The target is a DUF4326 domain-containing protein from Saprolegniaceae, possibly just one domain of it.

Target sequence: MLACPKCTIENPLDVTHCVCCNATLPPDARIRKLLHQVHSLTLELHDARATLASLAPRLDPPAAPPAPRAPPTTVVNLNAQSLRRMGYRSLDAWLAASPYHKYVGRGMAARNGKPTIAGSLWGNPFKIGRDGTRDEVVRQYRDHIRDKIARGDVDLSDVRGKVLGCWCKPEGCHGDVLAELADASNE

Starting minibinder: SKERIERLIKWGYDIMAEALRLMAELAKAEQYSEAEKRRERRLLERIYDQAEENVEQLIRLLKAL

Modelled complex:
């Protein structure tokens, strides 16, 4: 249904004139479809906000956007399946495609279809099993990396706003800690 | 979920891009009067602005995760 711009009465999408006031309606069905799409997006935003309020007891209030604003920091898995899904033929292709693609894993020698890659300064030195459960290892990494940042051994600006590559998504990993720290703005 | 919010952000950018394309097409269309063009351009501008605001709010929501 499309509201008449003159009298606001809703009209079927297939008419050229308002059924009430006979005013000429917008002549391009694509404009009418796009209006519906933005309305649907607004409803999805409200639903997403309500869902997070029910799951996350603490949400930051909306703030005026800074201009210019860094994009959000994200985490991806670099396994072959994930790379193909993102449209990359190899890890080297992913690294070469953008200066905003950042490897944050450990050093690895090539084996079993994985390429050789140098270890990142952001790599997680803790191993699940050896050093605790997944949750315990992630907490240990959080303390570890906060200390390195505080000492100046690494600079959080080197990861802020980038797509961080690791090997562990969709499971929780040290990349999630880095994205959280890089995007923190409320103190 | 985080993936849902990221999908909605992409949808918002797609709406903004399409609104700009339609404004360009409308400016070149000779089958419409100048009054019709102004009316439809204002509607497209409102669509663009609403999508941009929605994207900004979605980005803030993503950061709150």
């Amino acid at each position: 249904m499309l509201a008449c711009p003159k009298c606001t009465i809703e009209n079927p999408l297939d008419v050229t004139h308002c059924v009430c006031c006979n005013a000429t309606l917008p002549p391009d069905a694509r404009i009418r479809k796009l209006l519906h799409q933005v309305h649907s997006l607004t409803l999805e935003l409200h639903d997403a906000r309500a869902t997070l309020a029910s799951l996350a007891p603490r949400l930051d209030p909306p703030a005026a956007p800074p201009a210019p604003r860094a994009p959000p920091t994200t985490v991806v898995n670099l396994n072959a399946q994930s790379l193909r899904r993102m449209g990359y033929r190899s890890l080297d292709a992913w690294l070469a495609a953008s200066p905003y693609h950042k490897y944050v894993g450990r050093g690895m020698a090539a084996r079993n279809g994985k390429p050789t890659i140098a270890g990142s300064l952001w790599g997680n030195p803790f191993k699940i099993g050896r050093d605790g459960t997944r949750d315990e290892v992630v907490r240990q990494y959080r303390d570890h990396i906060r200390d390195k940042i505080a000492r100046g051994d690494v600079d959080l600006s080197d990861v802020r706003g980038k797509v961080l590559g690791c090997w562990c998504k969709p499971e929780g990993c040290h990349g999630d800690v880095l994205a959280e720290l890089a995007d923190a703005s409320n103190e | 979920s985080k993936e849902r919010i990221e999908r909605l952000i992409k949808w918002g950018y797609d709406i903004m891009a399409e609104a700009l394309r339609l404004m360009a097409e409308l400016a070149k269309a000779e089958q419409y009067s100048e009054a019709e063009k102004r009316r439809e351009r204002r509607l497209l501008e409102r669509i663009y602005d609403q999508a941009e605001e929605n994207v900004e709010q979605l980005i803030r929501l993503l950061k709150a995760l």

All structures and outcomes here are computed rather than measured, with changes in binding reflecting how a model judges each variant's interface.

## Trial 1: W11F and R60E

With W11F and R60E, the binder is predicted to bind more weakly, so the starting design remains the current lead. Its W11, in the first helix, lies against target Q37, S40 and L41, while R60 has no stable partner. The smaller phenylalanine may cover that patch less well, but the variant cannot be placed reliably, and either edit could be responsible.

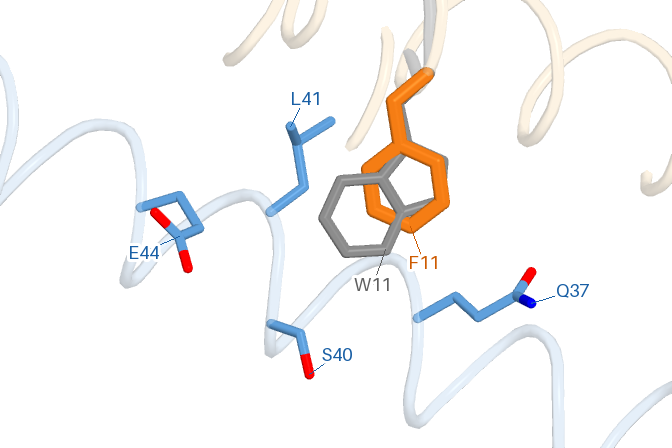
W11F overlaid on the earlier pose by target Q37, S40, L41 and E44, with the old side chain gray, the new one orange and target residues blue. The close-ups each come from a single predicted structure, whose polar contacts are dashed; the text counts only contacts that most of the models share.

## Trial 2: E56Y

E56Y leaves predicted affinity essentially unchanged and is not kept. The glutamate, in the binder's second helix, has no lasting contact. Tyrosine reaches target Y100, but this added contact apparently contributes little.

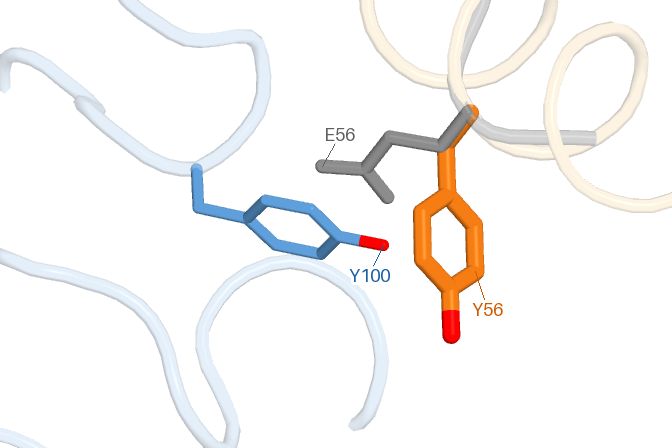
E56Y beside target Y100, with the old binder overlaid on the new pose.

## Trial 3: R39Q and L61M

The R39Q and L61M pair outperforms in silico, and this variant becomes the current lead. Both edits are in the second helix. M61 keeps the leucine's contacts with target A48, R49 and L52, and Q39 grazes target P170 where arginine had no regular partner. The binder also shifts, and its E36 forms a salt bridge with target R85. That new seating may explain the gain, though neither edit can be credited alone.

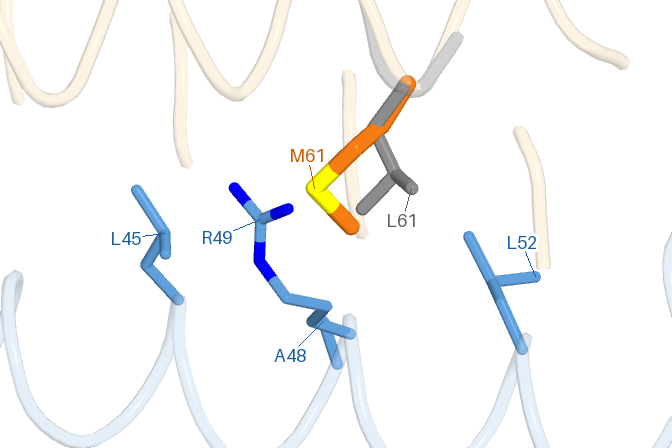
L61M by target L45, A48, R49 and L52, with the old binder overlaid on the new pose.

## Trial 4: Q31M

Q31M is predicted to bind much more tightly and is carried forward in the current lead. In the loop between the binder's helices, glutamine only brushes target P26, P27 and R85. Methionine settles against target P5, R84 and R85, where its flexible, nonpolar side chain probably suits the proline ring and the arginines' hydrocarbon stems. Binder E36 also picks up target P170, although M61 loses target L52.

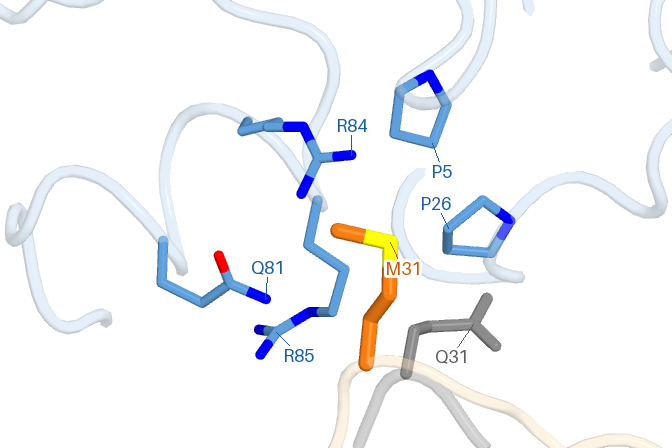
Q31M among target P5, P26, Q81, R84 and R85, with the old binder overlaid on the new pose.

## Trial 5: E30D and N54D

Predicted affinity is far lower with E30D and N54D, and both are dropped. Binder loop residue E30 forms a salt bridge with target K6, which the shorter aspartate loses. In the second helix, D54 keeps asparagine's hydrogen bond to target T42 and packing against L41 and T42, and adds L45, but brings a charge beside those leucines. The binder's M31 and E36 also lose target P5 and P170, respectively. Either edit could be costly.

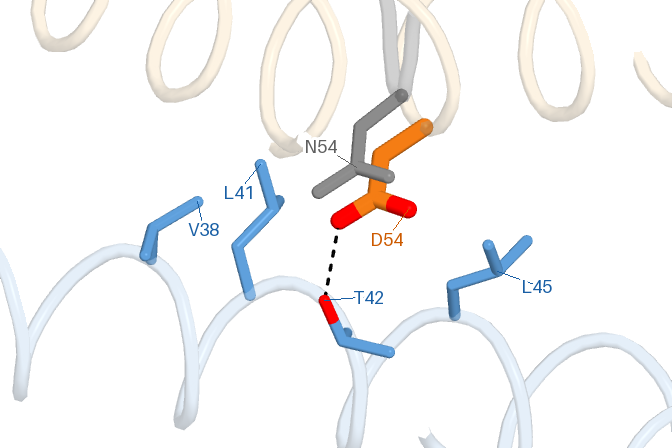
N54D with target V38, L41, T42 and L45.

## Trial 6: R46M and D49N

Together, R46M and D49N underperform in silico and are set aside. Binder R46, in the second helix, trades its salt bridge with target D183 for methionine packing against target P72. Binder position 49 has no consistent contact before or after, so the lost charge pair is the likelier cause.

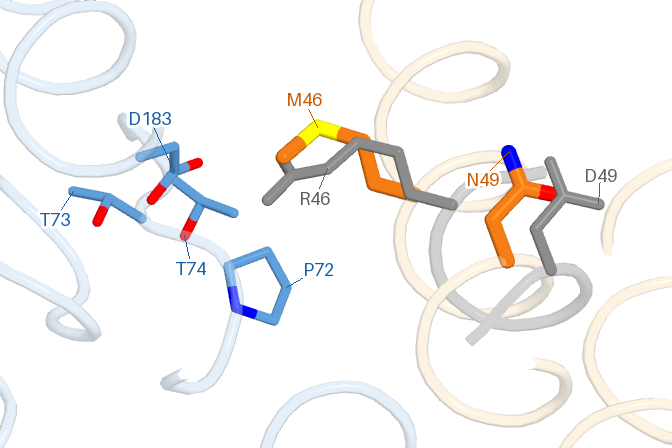
R46M and D49N near target P72, T73, T74 and D183.

## Trial 7: Q57H

Q57H is predicted to bind more weakly than the current lead. Binder Q57 rests on L45 and hydrogen-bonds to R49 in the target's long helix, whereas histidine lies against P65 and P66 in a proline-rich stretch of the target. Binder M31 also loses target P5 and R85. New hydrogen bonds from binder Q39 and Q50 to the target backbone apparently do not compensate.

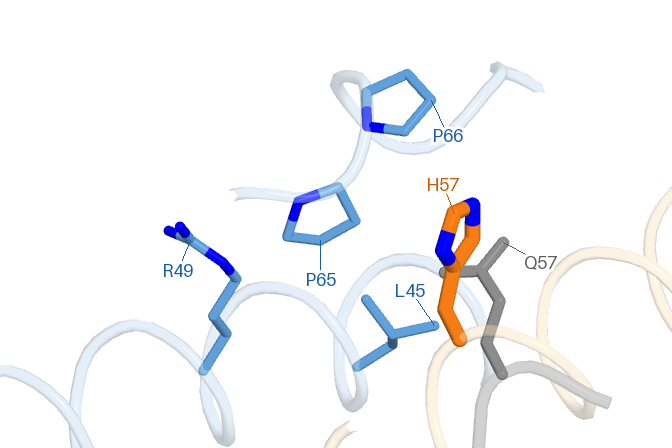
Q57H with target L45, R49, P65 and P66.

## Trial 8: N54D

On its own, N54D gives much lower predicted affinity, so it is enough for a large loss without E30D. The hydrogen bond to target T42 again survives, and binder E53 even gains a salt bridge with target R69, though E36 loses target P170. The likely problem is partly burying a carboxylate between target L41 and L45, where a neutral amide is cheaper to take out of water.

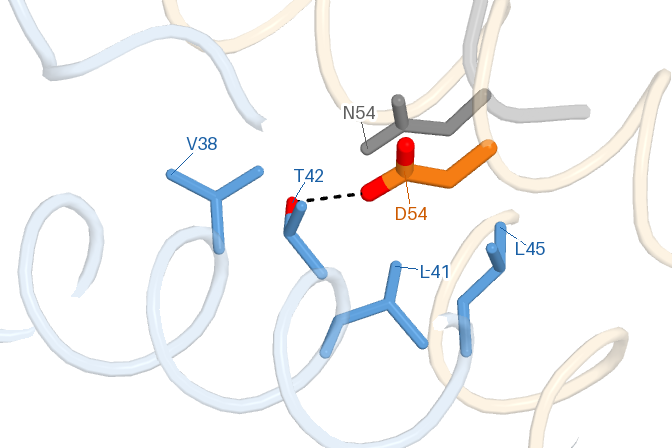
N54D among target V38, L41, T42 and L45.

## Trial 9: R46M

R46M alone underperforms the current lead in silico. Once more, methionine touches target P72 and the salt bridge to target D183 disappears. Getting this result without D49N supports the idea that the charge pair is worth more than the nonpolar contact replacing it.

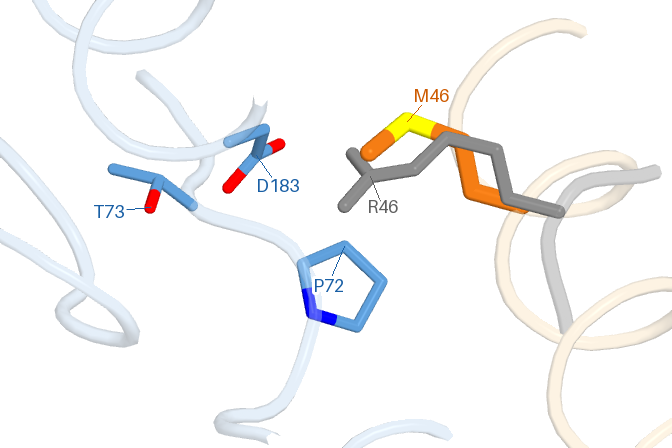
R46M near target P72, T73 and D183.

## Trial 10: E6R and Q57H

Combining E6R with Q57H lowers predicted affinity, and neither is kept. Binder position 6, in the first helix, has no persistent partner with either charge. H57 again abandons target L45 and R49, this time touching P68 and hydrogen-bonding to the backbone of P66. The result resembles Q57H alone, suggesting that the proline-rich stretch is a poor substitute for the target's helix.

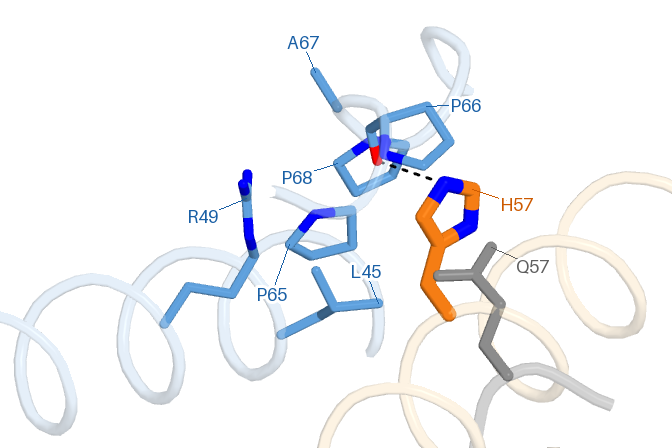
Q57H with target L45, R49, P65, P66, A67 and P68.

## Trial 11: E18Q and L22F

The variant carrying E18Q and L22F is predicted to bind far more weakly and is discarded. In the binder's first helix, Q18 still contacts target L34, while F22 keeps leucine's contacts with target R30 and I31 and adds L34. These contacts do not explain the drop. The missing charge or the bulkier ring could each matter.

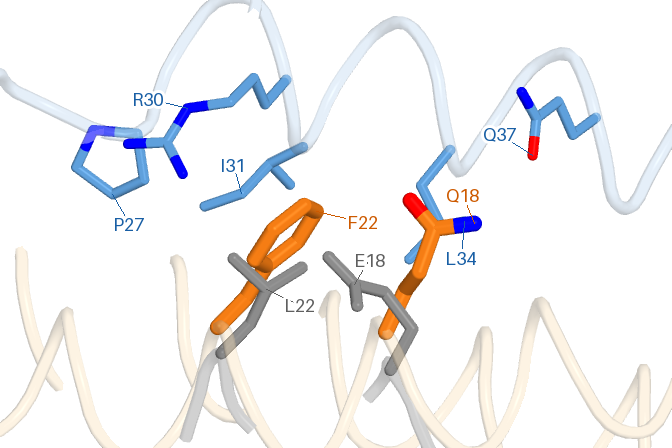
L22F and E18Q by target P27, R30, I31, L34 and Q37.

## Trial 12: E40Y

E40Y underperforms by a wide margin in silico. The glutamate, in the binder's second helix, only skims target I31, whereas tyrosine presses against target P26 and P27. The binder shifts, its M31 loses target P5 and R85, and its Y32 loses a hydrogen bond to target D28. The ring seems to fit at the expense of the binder's loop, a cost that a new salt bridge from binder E18 to target R30 does not repay.

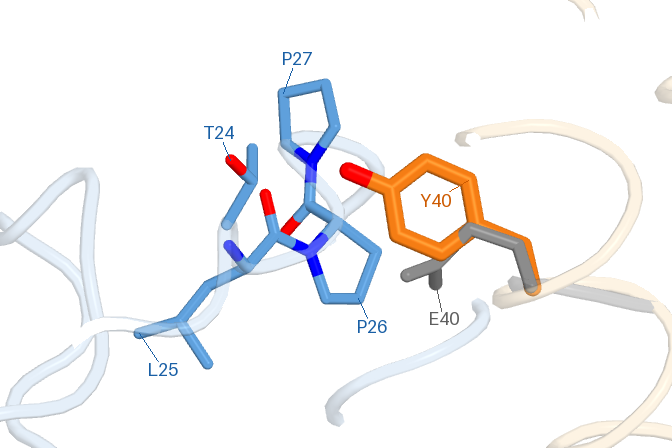
E40Y by target T24, L25, P26 and P27, with the old binder overlaid on the new pose.

## Trial 13: G12A and L43M

With G12A and L43M, predicted affinity is much lower, and the current lead stands. Binder position 12 makes only glancing contact with target L41 either way. M43 retains leucine's contacts with target I31, L35 and T74 and adds R32. Farther off, binder R4 loses its salt bridge to target E44, and binder A35 and E36 leave target P170. Either edit might subtly alter how the helices sit.

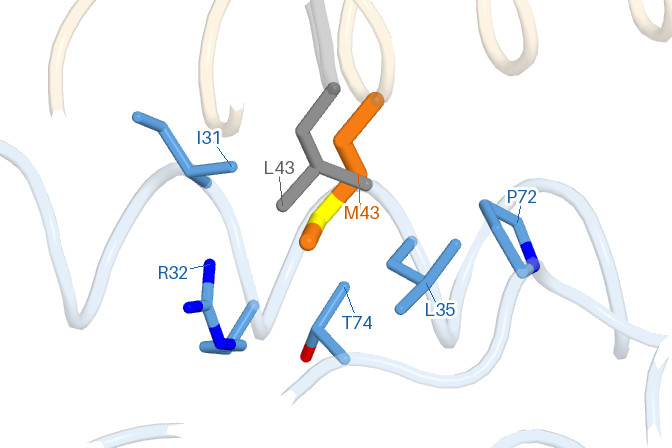
L43M among target I31, R32, L35, P72 and T74.

## Trial 14: Q39Y

Q39Y is predicted to weaken binding. Binder Q39 lightly touches target V75, K169 and P170, while tyrosine hydrogen-bonds to the V75 backbone and leans on K169. The contacts look fuller, so they leave the loss unexplained.

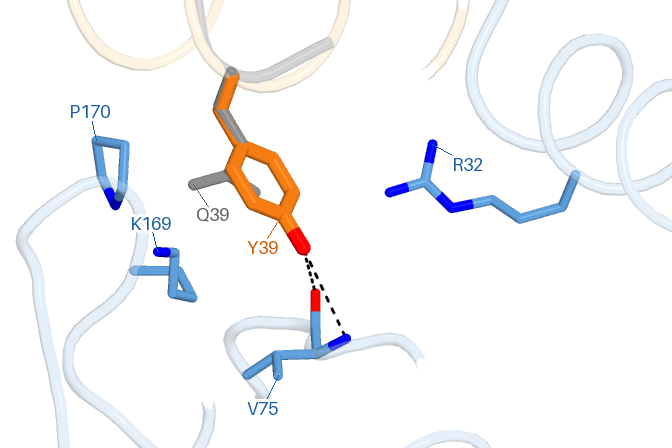
Q39Y near target R32, V75, K169 and P170.

## Trial 15: S1M

S1M also underperforms in silico. At the binder's N-terminus, serine scarcely reaches target L52, and methionine lies against both T51 and L52. However, three distant binder contacts disappear: M31 with target P5, E36 with target P170, and the R46 salt bridge with target D183. The gain at one end may come at the other end's expense.

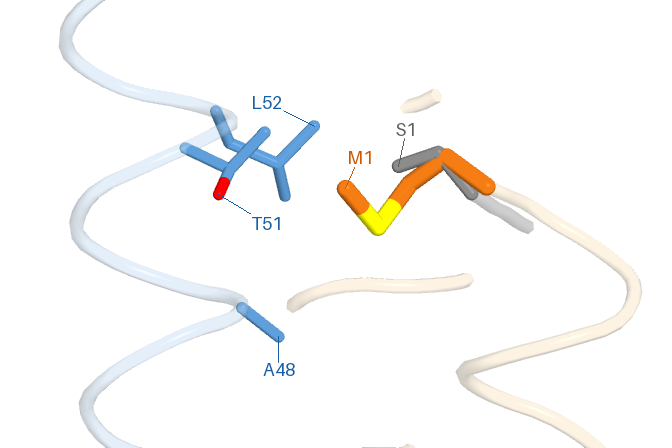
S1M by target A48, T51 and L52.

## Trial 16: L43F

Predicted affinity falls sharply with L43F. Binder L43 nestles against target I31, L35 and T74, but phenylalanine keeps only T74. A rigid, flat ring probably cannot fit this aliphatic patch as the branched leucine does.

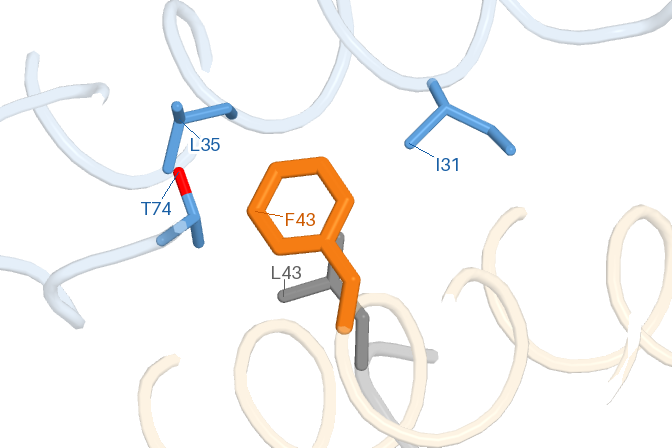
L43F with target I31, L35 and T74.

## Trial 17: E18L

E18L is predicted to bind far more weakly. Binder E18 contacts target L34, so leucine might seem a natural match, yet the variant has no dependable modelled placement. Both variants that remove this carboxylate fare much worse, hinting that its charge matters, perhaps through nearby target R30.

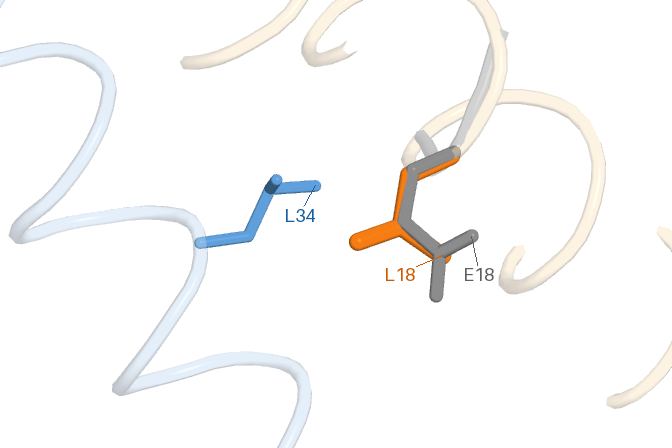
E18L beside target L34, with the variant overlaid on the earlier pose.

## The overall best design

The best design comes from trial 4 and carries Q31M, R39Q and L61M. Its interface is modelled with confidence, and it is predicted to bind much more tightly than the starting design.

Final sequence: SKERIERLIKWGYDIMAEALRLMAELAKAEMYSEAEKRQERRLLERIYDQAEENVEQLIRMLKAL

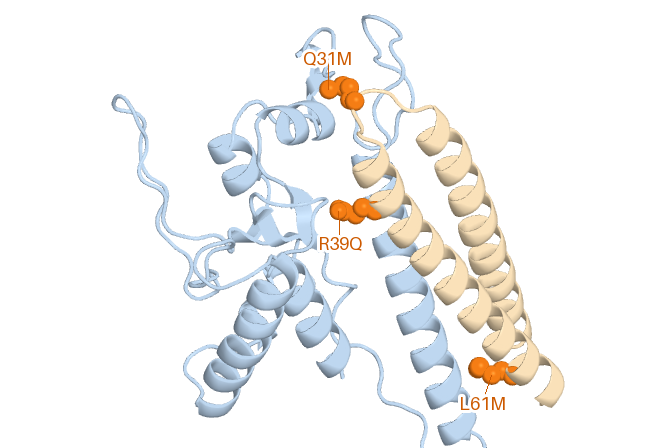
The final complex, with the target pale blue, the binder pale orange and the side chains changed from the start as orange spheres.

## What this target wants

The predictions favor two helices covering the nonpolar stripe of target I31, L34, L35, V38, L41 and L45. Binder L8, W11, I15, L22, L43, L44, I47 and L58 supply that cover, though most are never edited here. Position 43 does best as leucine. The clearest gain comes from a flexible, nonpolar methionine at binder position 31, against target P5, R84 and R85.

Among the binder's polar residues, the predictions favor neutral amides at 54 and 57 for target T42 and R49, arginine at 46 for target D183, and glutamate at 18. Binder R4, E25, E30 and E36 add salt bridges to target E44 and D47, R30, K6 and R85, respectively, though their individual worth is unresolved.

The edits to avoid, by these predictions, are aspartate at binder position 54, histidine at 57, leucine at 18, methionine at 1 or 46, and aromatic rings at 39, 40 or 43. An extra local contact seldom helps, especially when the binder's loop loses its hold on the target.